Student: Which surface of the target does this nanobody cover?

Tutor: Mostly a stretch of beta strands and adjoining loops on a DUF2442 domain-containing protein from Sphingobacteriaceae. Every structure and binding effect here comes from computation, with nothing measured.

Student: The target sequence is: MGIIEIKDIQFIGNSAMMLFLSNDRTFIVPLDKFEKIAQLDAEQRADYEVIDGDSLSFLAIDDIYSIYELMGL

The starting nanobody, numbered sequentially along its chain, is: QVQLVESGGGLAQAGGSLRLSCAASGRTDEIIAEAWFRQPPGKEREFVAAGPRGFTVTYYADSVKGRFTISRDNAKNTVYLQMNSLKPEDTAVYYCAALERGSTGLGDVEQYWGQGTQVTVSS

Predicted starting complex, target first:
């Protein structure tokens, strides 16, 4: 089992986010529990980093979201 | 390039069931996921359910988990939403969406939407 990393994210409106993972799988995160992410505007959505491959950080948000938290594991 | 046609909406009683269909036509080879969204009266469109291509894993909003099931018939190029244990708060226009990957790092998927189908659940 290899390490799963976030390669890209893309949004579906303001209520879901798609994660593109290093194992060529996609994961869909409903944003009803991630209100700070849901409220980002288009520029803020693009201004993110992946930390250590498995954590998502937006410049506009102080919180850092692990892939496990986003996947609900 | 993708056309989506929803059907199956209508009036249901609380506790009842409905099955929505979304038939896709046109160029579907670039589609990476299909989804259902809904727009309740006076509210913004919200996520309901989705299946990445292959439909080996499916995703649901918490408000519908355990009651709604998304599925796909690959031969018919059709996505379904089975809605059980309906509640008045499920009243909304339901939209199906076909999703393509957008440009890397640019934020939003490419989205194709159907016309919507009204679901009304009375108590």
């Amino acid at each position: 089992m290899g390490i799963i990393e976030i390669k890209d994210i893309q949004f579906i409106g303001n209520s879901a986010m798609m994660l593109f993972l290093s194992n060529d799988r996609t994961f869909i995160v409903p944003l009803d529990k991630f209100e700070k992410i849901a409220q980002l505007d288009a520029e803020q959505r693009a201004d993110y980093e992946v930390i250590d491959g498995d954590s998502l950080s937006f410049l506009a948000i102080d919180d850092i979201y692990s892939i496990y938290e986003l996947m609900g594991l | 390039q993708v056309q989506l046609v929803e059907s199956g909406g209508g009036l249901a009683q609380a506790g009842g069931s409905l099955r929505l269909s979304c038939a896709a036509s046109g160029r579907t080879d670039e589609i990476i996921a299909e989804a259902w969204f809904r727009q309740p009266p006076g509210k913004e469109r919200e996520f309901v359910a989705a299946g990445p291509r292959g439909f080996t894993v499916t995703y649901y909003a918490d408000s519908v988990k355990g009651r709604f099931t998304i599925s796909r018939d690959n031969a018919k190029n059709t996505v379904y939403l089975q809605m059980n244990s309906l509640k008045p708060e499920d009243t909304a226009v339901y939209y199906c969406a076909a999703l393509e990957r957008g440009s890397t790092g640019l934020g939003d998927v490419e989205q194709y939407w159907g016309q919507g189908t009204q679901v009304t659940v009375s108590s």

Where do they meet?

Tutor: The binder's CDR3 runs along target residues D8 to I12, CDR1 meets M18 and F20, and CDR2 lies over T26 to I28. The framework reaches target residues including N14, S15 and K33. Each round mutates the binder and is compared with the running best.

Student: What happens with R101->Y + Q111->E in CDR3?

Tutor: The pair is inferior by the score. Binder R101 forms a salt bridge with target D8 and rests against F20, while binder Q111 grazes target F11 to G13. The variant has no reliable placement, and either mutation could be responsible.

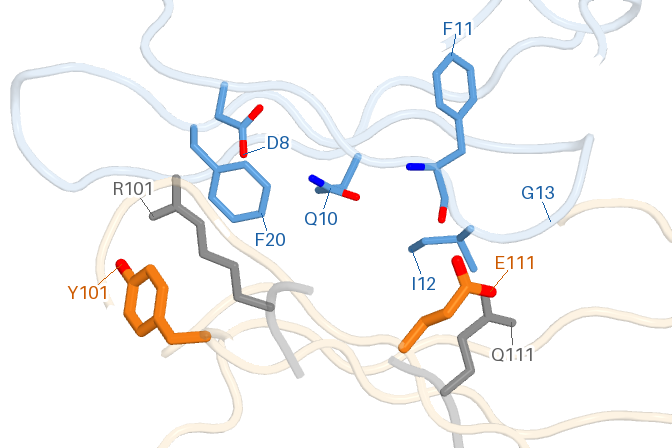
R101->Y + Q111->E near target D8, F20 and F11 to G13, with old side chains gray, new ones orange and target residues blue. Here and below, any dashes link polar atoms that lie close in one sampled model; the text counts only contacts that most of the models share.

Student: And V109->P, also in CDR3?

Tutor: It is predicted to bind more weakly. Binder V109 touches target Q10 and I12 and makes a backbone hydrogen bond with F11. Proline has no amide hydrogen to donate, which may matter in this design, though the variant's position is uncertain.

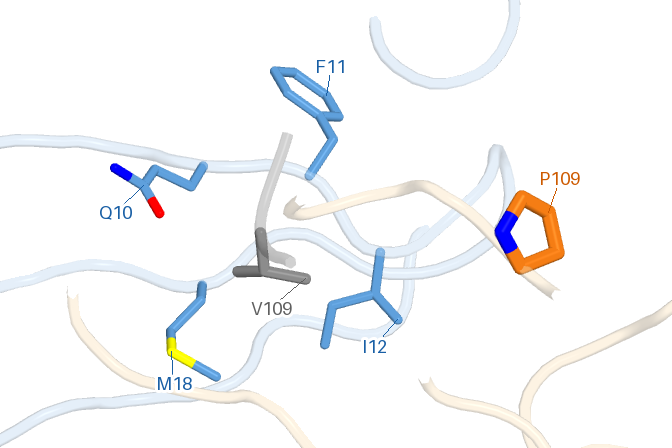
V109->P laid onto the earlier pose, beside target Q10, F11, I12 and M18.

Student: What about Q111->E alone?

Tutor: By the score it is inferior, with no dependable pose. The glutamine's light contact with target F11 to G13 hardly explains that. Still, this mutation alone might account for the first round's loss.

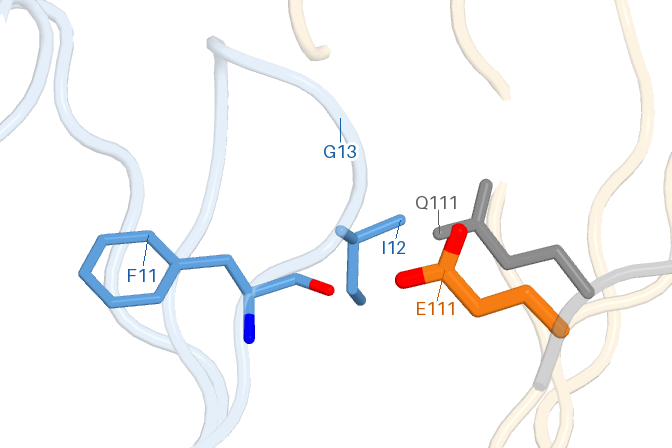
Q111->E beside target F11, I12 and G13.

Student: How does F55->Q + G102->N fare, in CDR2 and CDR3?

Tutor: Predicted binding is tighter, so this becomes the running best. Binder F55 has no consistent partner, whereas Q55 lies against target R25 and T26 and hydrogen-bonds to the T26 backbone. Binder N102 keeps glycine's backbone bond to target Q10, while binder S103 loses its own. An amide plausibly suits an exposed strand backbone, but neither mutation is tested alone.

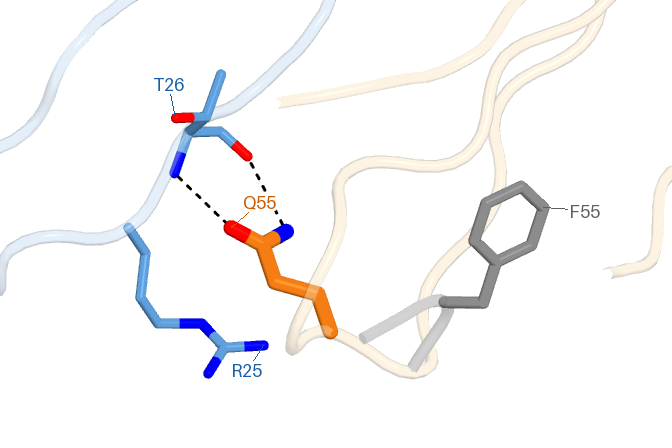
F55->Q near target R25 and T26, with the old binder laid onto the new pose.

Student: What does P52->I do in CDR2?

Tutor: It is superior by the score and is carried forward. Proline touches only target I28, while isoleucine spans T26 and I28. Its branched hydrocarbon probably covers more of that strand's nonpolar surface.

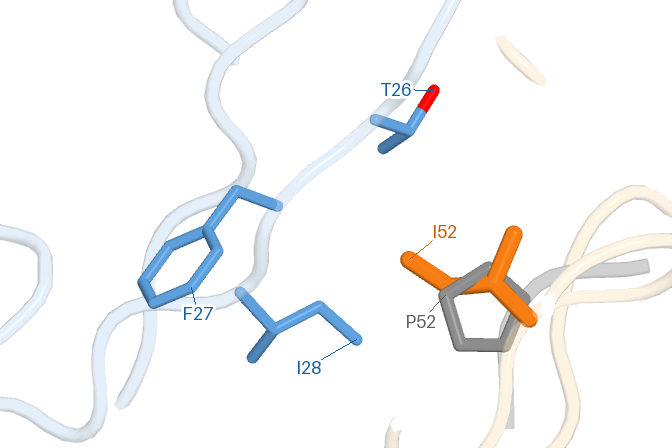
P52->I against target T26, F27 and I28.

Student: And A33->P in CDR1?

Tutor: Much weaker binding is predicted, and the complex is poorly defined. The alanine only brushes target M18, so little contact is at stake. Proline may instead distort the backbone beside binder I32, which touches target M18 and F20.

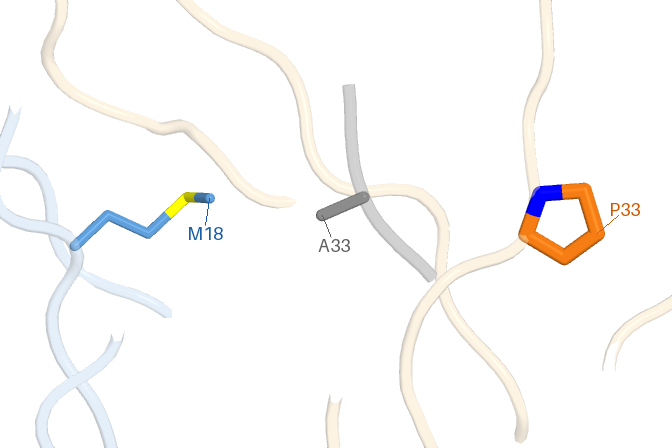
A33->P laid onto the earlier pose, near target M18.

Student: What about I52->F + Q111->E?

Tutor: That is inferior by the score. Binder F52 adds target M18 to T26 and I28, and E111 hydrogen-bonds to the target's G13 backbone. Elsewhere, binder F37 gains contact with target S15, the backbone bond to S15 passes from binder F47 to R45, and binder Q55 leaves target R25. Added contacts need not help, and since Q111->E is unfavorable earlier, phenylalanine may not be the cause.

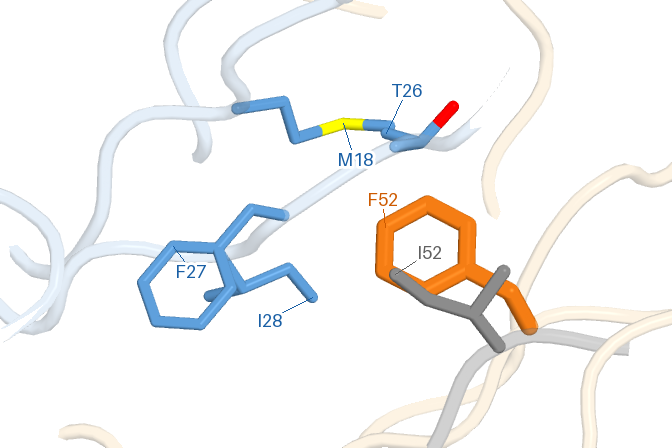
I52->F near target M18, T26, F27 and I28.

Student: How about A33->H + V109->A?

Tutor: It is far inferior by the score and cannot be placed with confidence. Binder V109 now covers target Q10, I12 and M18, which alanine would probably do less well. Histidine might also crowd the space by target M18. The two effects cannot be separated.

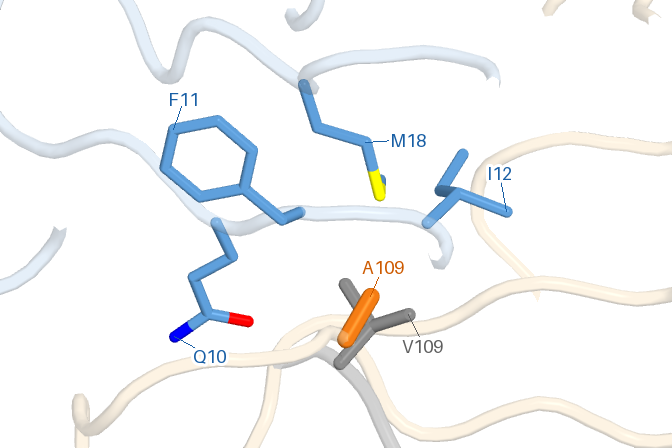
V109->A beside target Q10, F11, I12 and M18.

Student: And Q55->W + V109->F?

Tutor: This variant is predicted to bind far more weakly, with no trustworthy pose. Tryptophan replaces the amide that bonds to the target's T26 backbone, and phenylalanine puts a large ring where valine fits against target I12 and M18. Either could disrupt the fit.

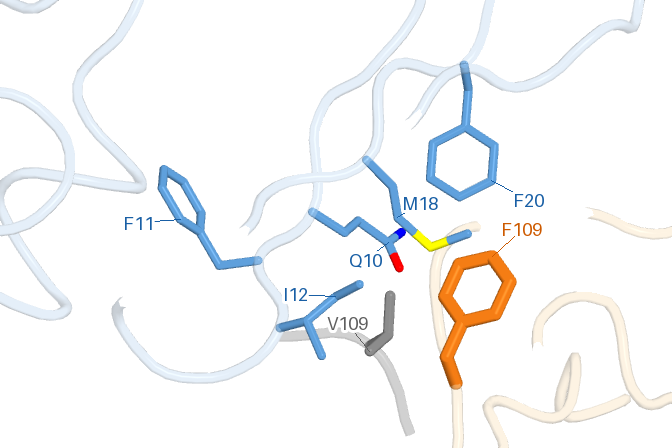
V109->F laid onto the earlier pose, near target Q10, F11, I12, M18 and F20.

Student: What comes of L99->G + G105->E in CDR3?

Tutor: By the score, a far inferior design. Glycine removes the leucine side chain lying on target I12, and glutamate brings negative charge to a position skimming target D8 to Q10. Lost packing and repulsion are both plausible, but the new arrangement is unresolved.

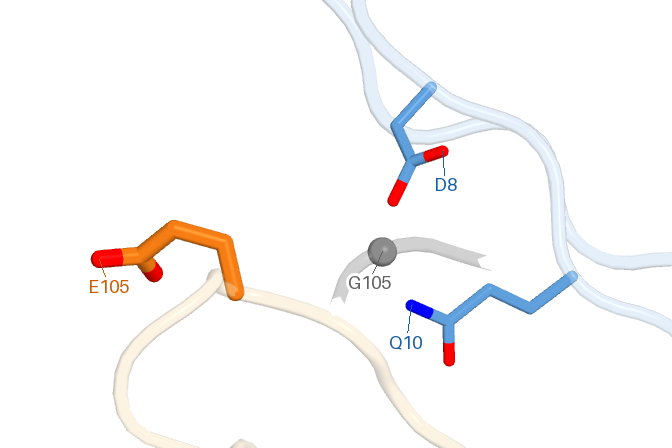
G105->E laid onto the earlier pose, near target D8 and Q10.

Student: And R101->L + Q111->W?

Tutor: The prediction is for much weaker binding, without a clear docking position. Leucine can neither salt-bridge nor hydrogen-bond to target D8 as arginine can, and tryptophan adds bulk beside target F11 to G13. Neither can be singled out.

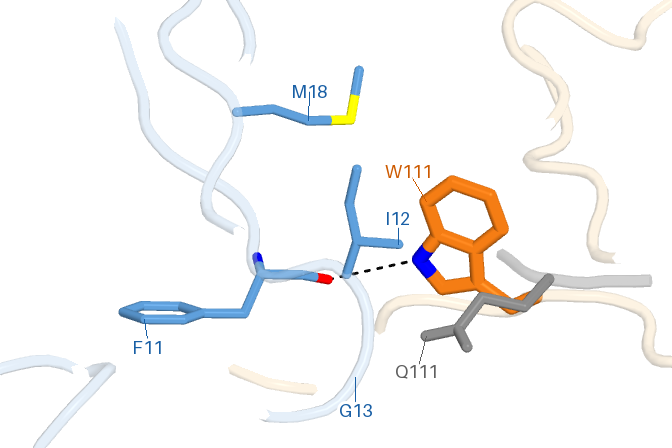
Q111->W near target F11, I12, G13 and M18.

Student: What does D108->E do in CDR3?

Tutor: It is predicted to bind more tightly and becomes the running best. Binder D108 touches target F11 and salt-bridges to target R45, yet E108 merely grazes Q10. Binder L99 gains target M18, so the loop may settle differently, but the contacts do not fully explain the gain.

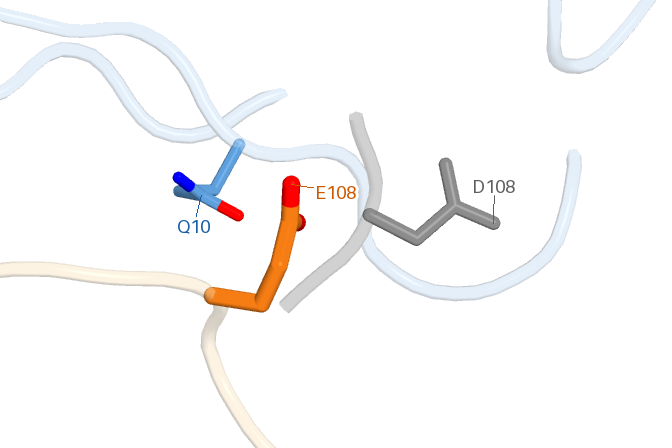
D108->E near target Q10, with the old binder laid onto the new pose.

Student: What about G54->E in CDR2?

Tutor: It is inferior by the score. The glycine just reaches target R25, but glutamate forms no salt bridge there, or any other lasting contact.

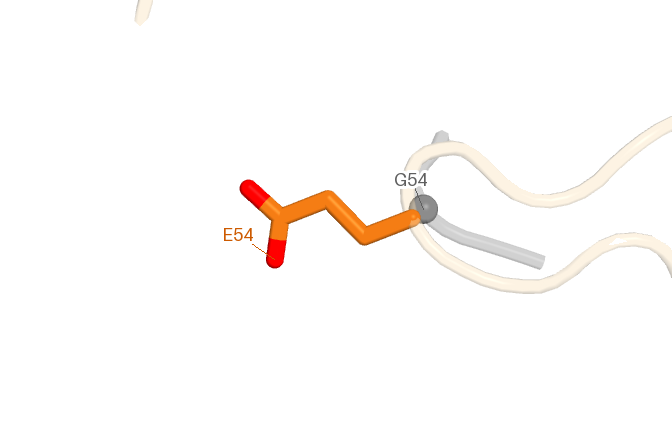
G54->E, with no target residue close enough to be drawn.

Student: And I52->T?

Tutor: Predicted binding is far weaker, and the pose becomes uncertain. Threonine is branched like isoleucine but smaller and polar, so it probably covers target T26 and I28 poorly. That agrees with isoleucine's advantage over proline.

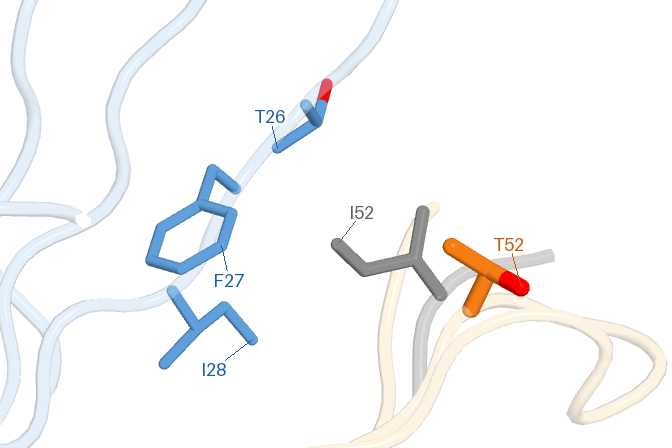
I52->T laid onto the earlier pose, near target T26, F27 and I28.

Student: How does G54->R fare?

Tutor: It is predicted to bind more weakly. Arginine gives up glycine's faint touch on target R25 and finds no stable partner. With both charges unfavorable, simple repulsion is an unlikely explanation; the loop may prefer glycine's flexibility.

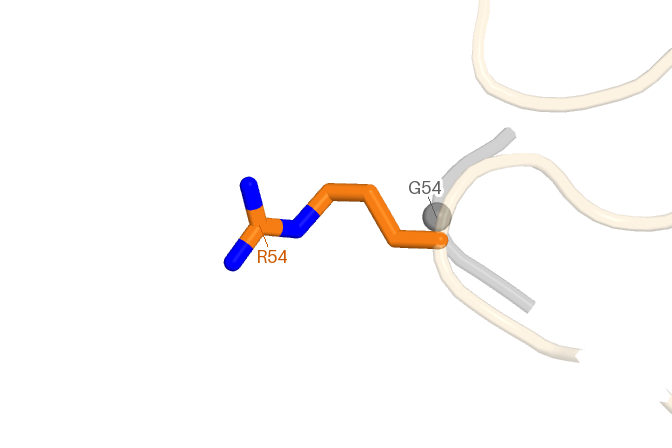
G54->R, with no target residue near enough to be shown.

Student: And G54->N + Y59->M, both in CDR2?

Tutor: They are about level by the score, so the running best stands. Binder N54 makes no regular contact, while M59 lies on target F27 and I28 as tyrosine does. Binder F47 loses target S15 and A16, binder F37 and R45 pick up S15, and binder E108 gains a salt bridge with the target's R45. These shifts may cancel. Asparagine can adopt glycine-like backbone angles, which could explain its apparent tolerance.

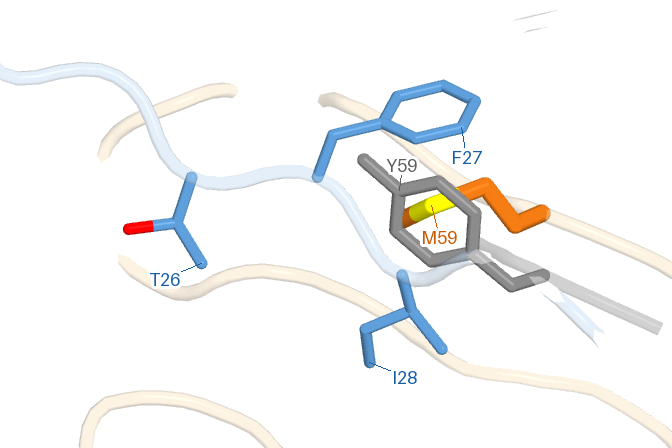
Y59->M against target T26, F27 and I28.

Student: What happens with R101->Y + V109->P?

Tutor: The pair is superior by the score and is kept. Binder Y101 trades the salt bridge for a hydrogen bond to target D8 and rests against D8, Q10 and F20. Binder P109 covers target Q10, I12 and M18, where valine by now touches only Q10.

Student: Why would that differ from the early rounds?

Tutor: Tyrosine's earlier partner, Q111->E, is unfavorable by itself. And valine in the running best no longer bonds to the target's F11 backbone, so proline may now have less to lose. Those are inferences, and neither mutation earns the credit alone.

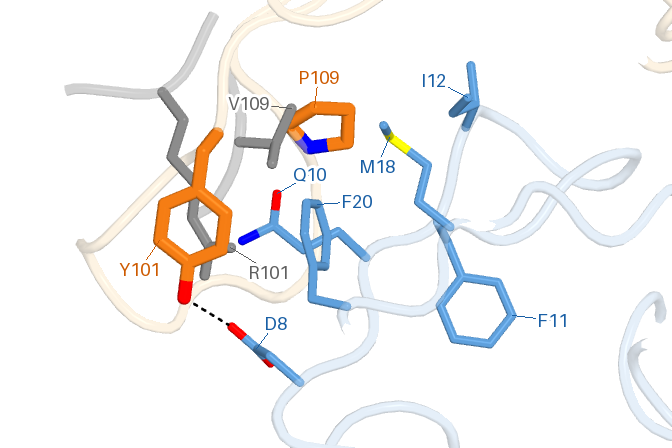
R101->Y + V109->P against target D8, Q10, F11, I12, M18 and F20.

Student: Which design is best overall?

Tutor: The one carrying P52->I + F55->Q + R101->Y + G102->N + D108->E + V109->P. It is predicted to bind far more tightly than the start, with moderate confidence in the interface.

Its sequence is: QVQLVESGGGLAQAGGSLRLSCAASGRTDEIIAEAWFRQPPGKEREFVAAGIRGQTVTYYADSVKGRFTISRDNAKNTVYLQMNSLKPEDTAVYYCAALEYNSTGLGEPEQYWGQGTQVTVSS

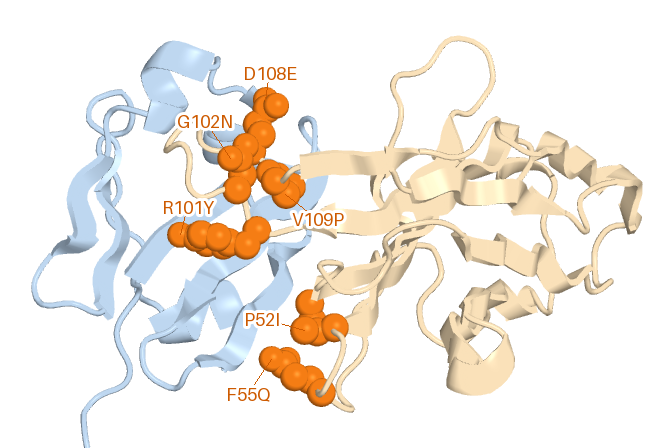
The whole final complex, with the target pale blue, the binder pale orange and side chains that differ from the start as orange spheres.

Student: So what does this target want from a binder?

Tutor: The predictions favor nonpolar cover on its strands. Binder I32, F37, L99 and P109 share the patch formed by target I12, M18 and F20, while binder F47, I52 and Y59 surround target I28. Position 52 does best with isoleucine, and 59 seems to accept methionine.

Around that, they favor polar partners: binder Q55 for the target's T26 backbone, and a long hydrogen-bond donor such as Y101 for target D8. Binder N102 and G107 hold target Q10 and F11 through backbone bonds, and binder E44 and D62 meet target N14 and K33. Glutamate is preferred to aspartate at binder 108, for unclear reasons.

They disfavor proline at binder 33, threonine at 52, either charge at 54 and glutamate at 111. Stripping side chains from 99 or 109, or putting large rings at 55, 109 or 111, looks risky, though that evidence comes from paired mutations. Proline at 109 is favored only in the later design, alongside Y101.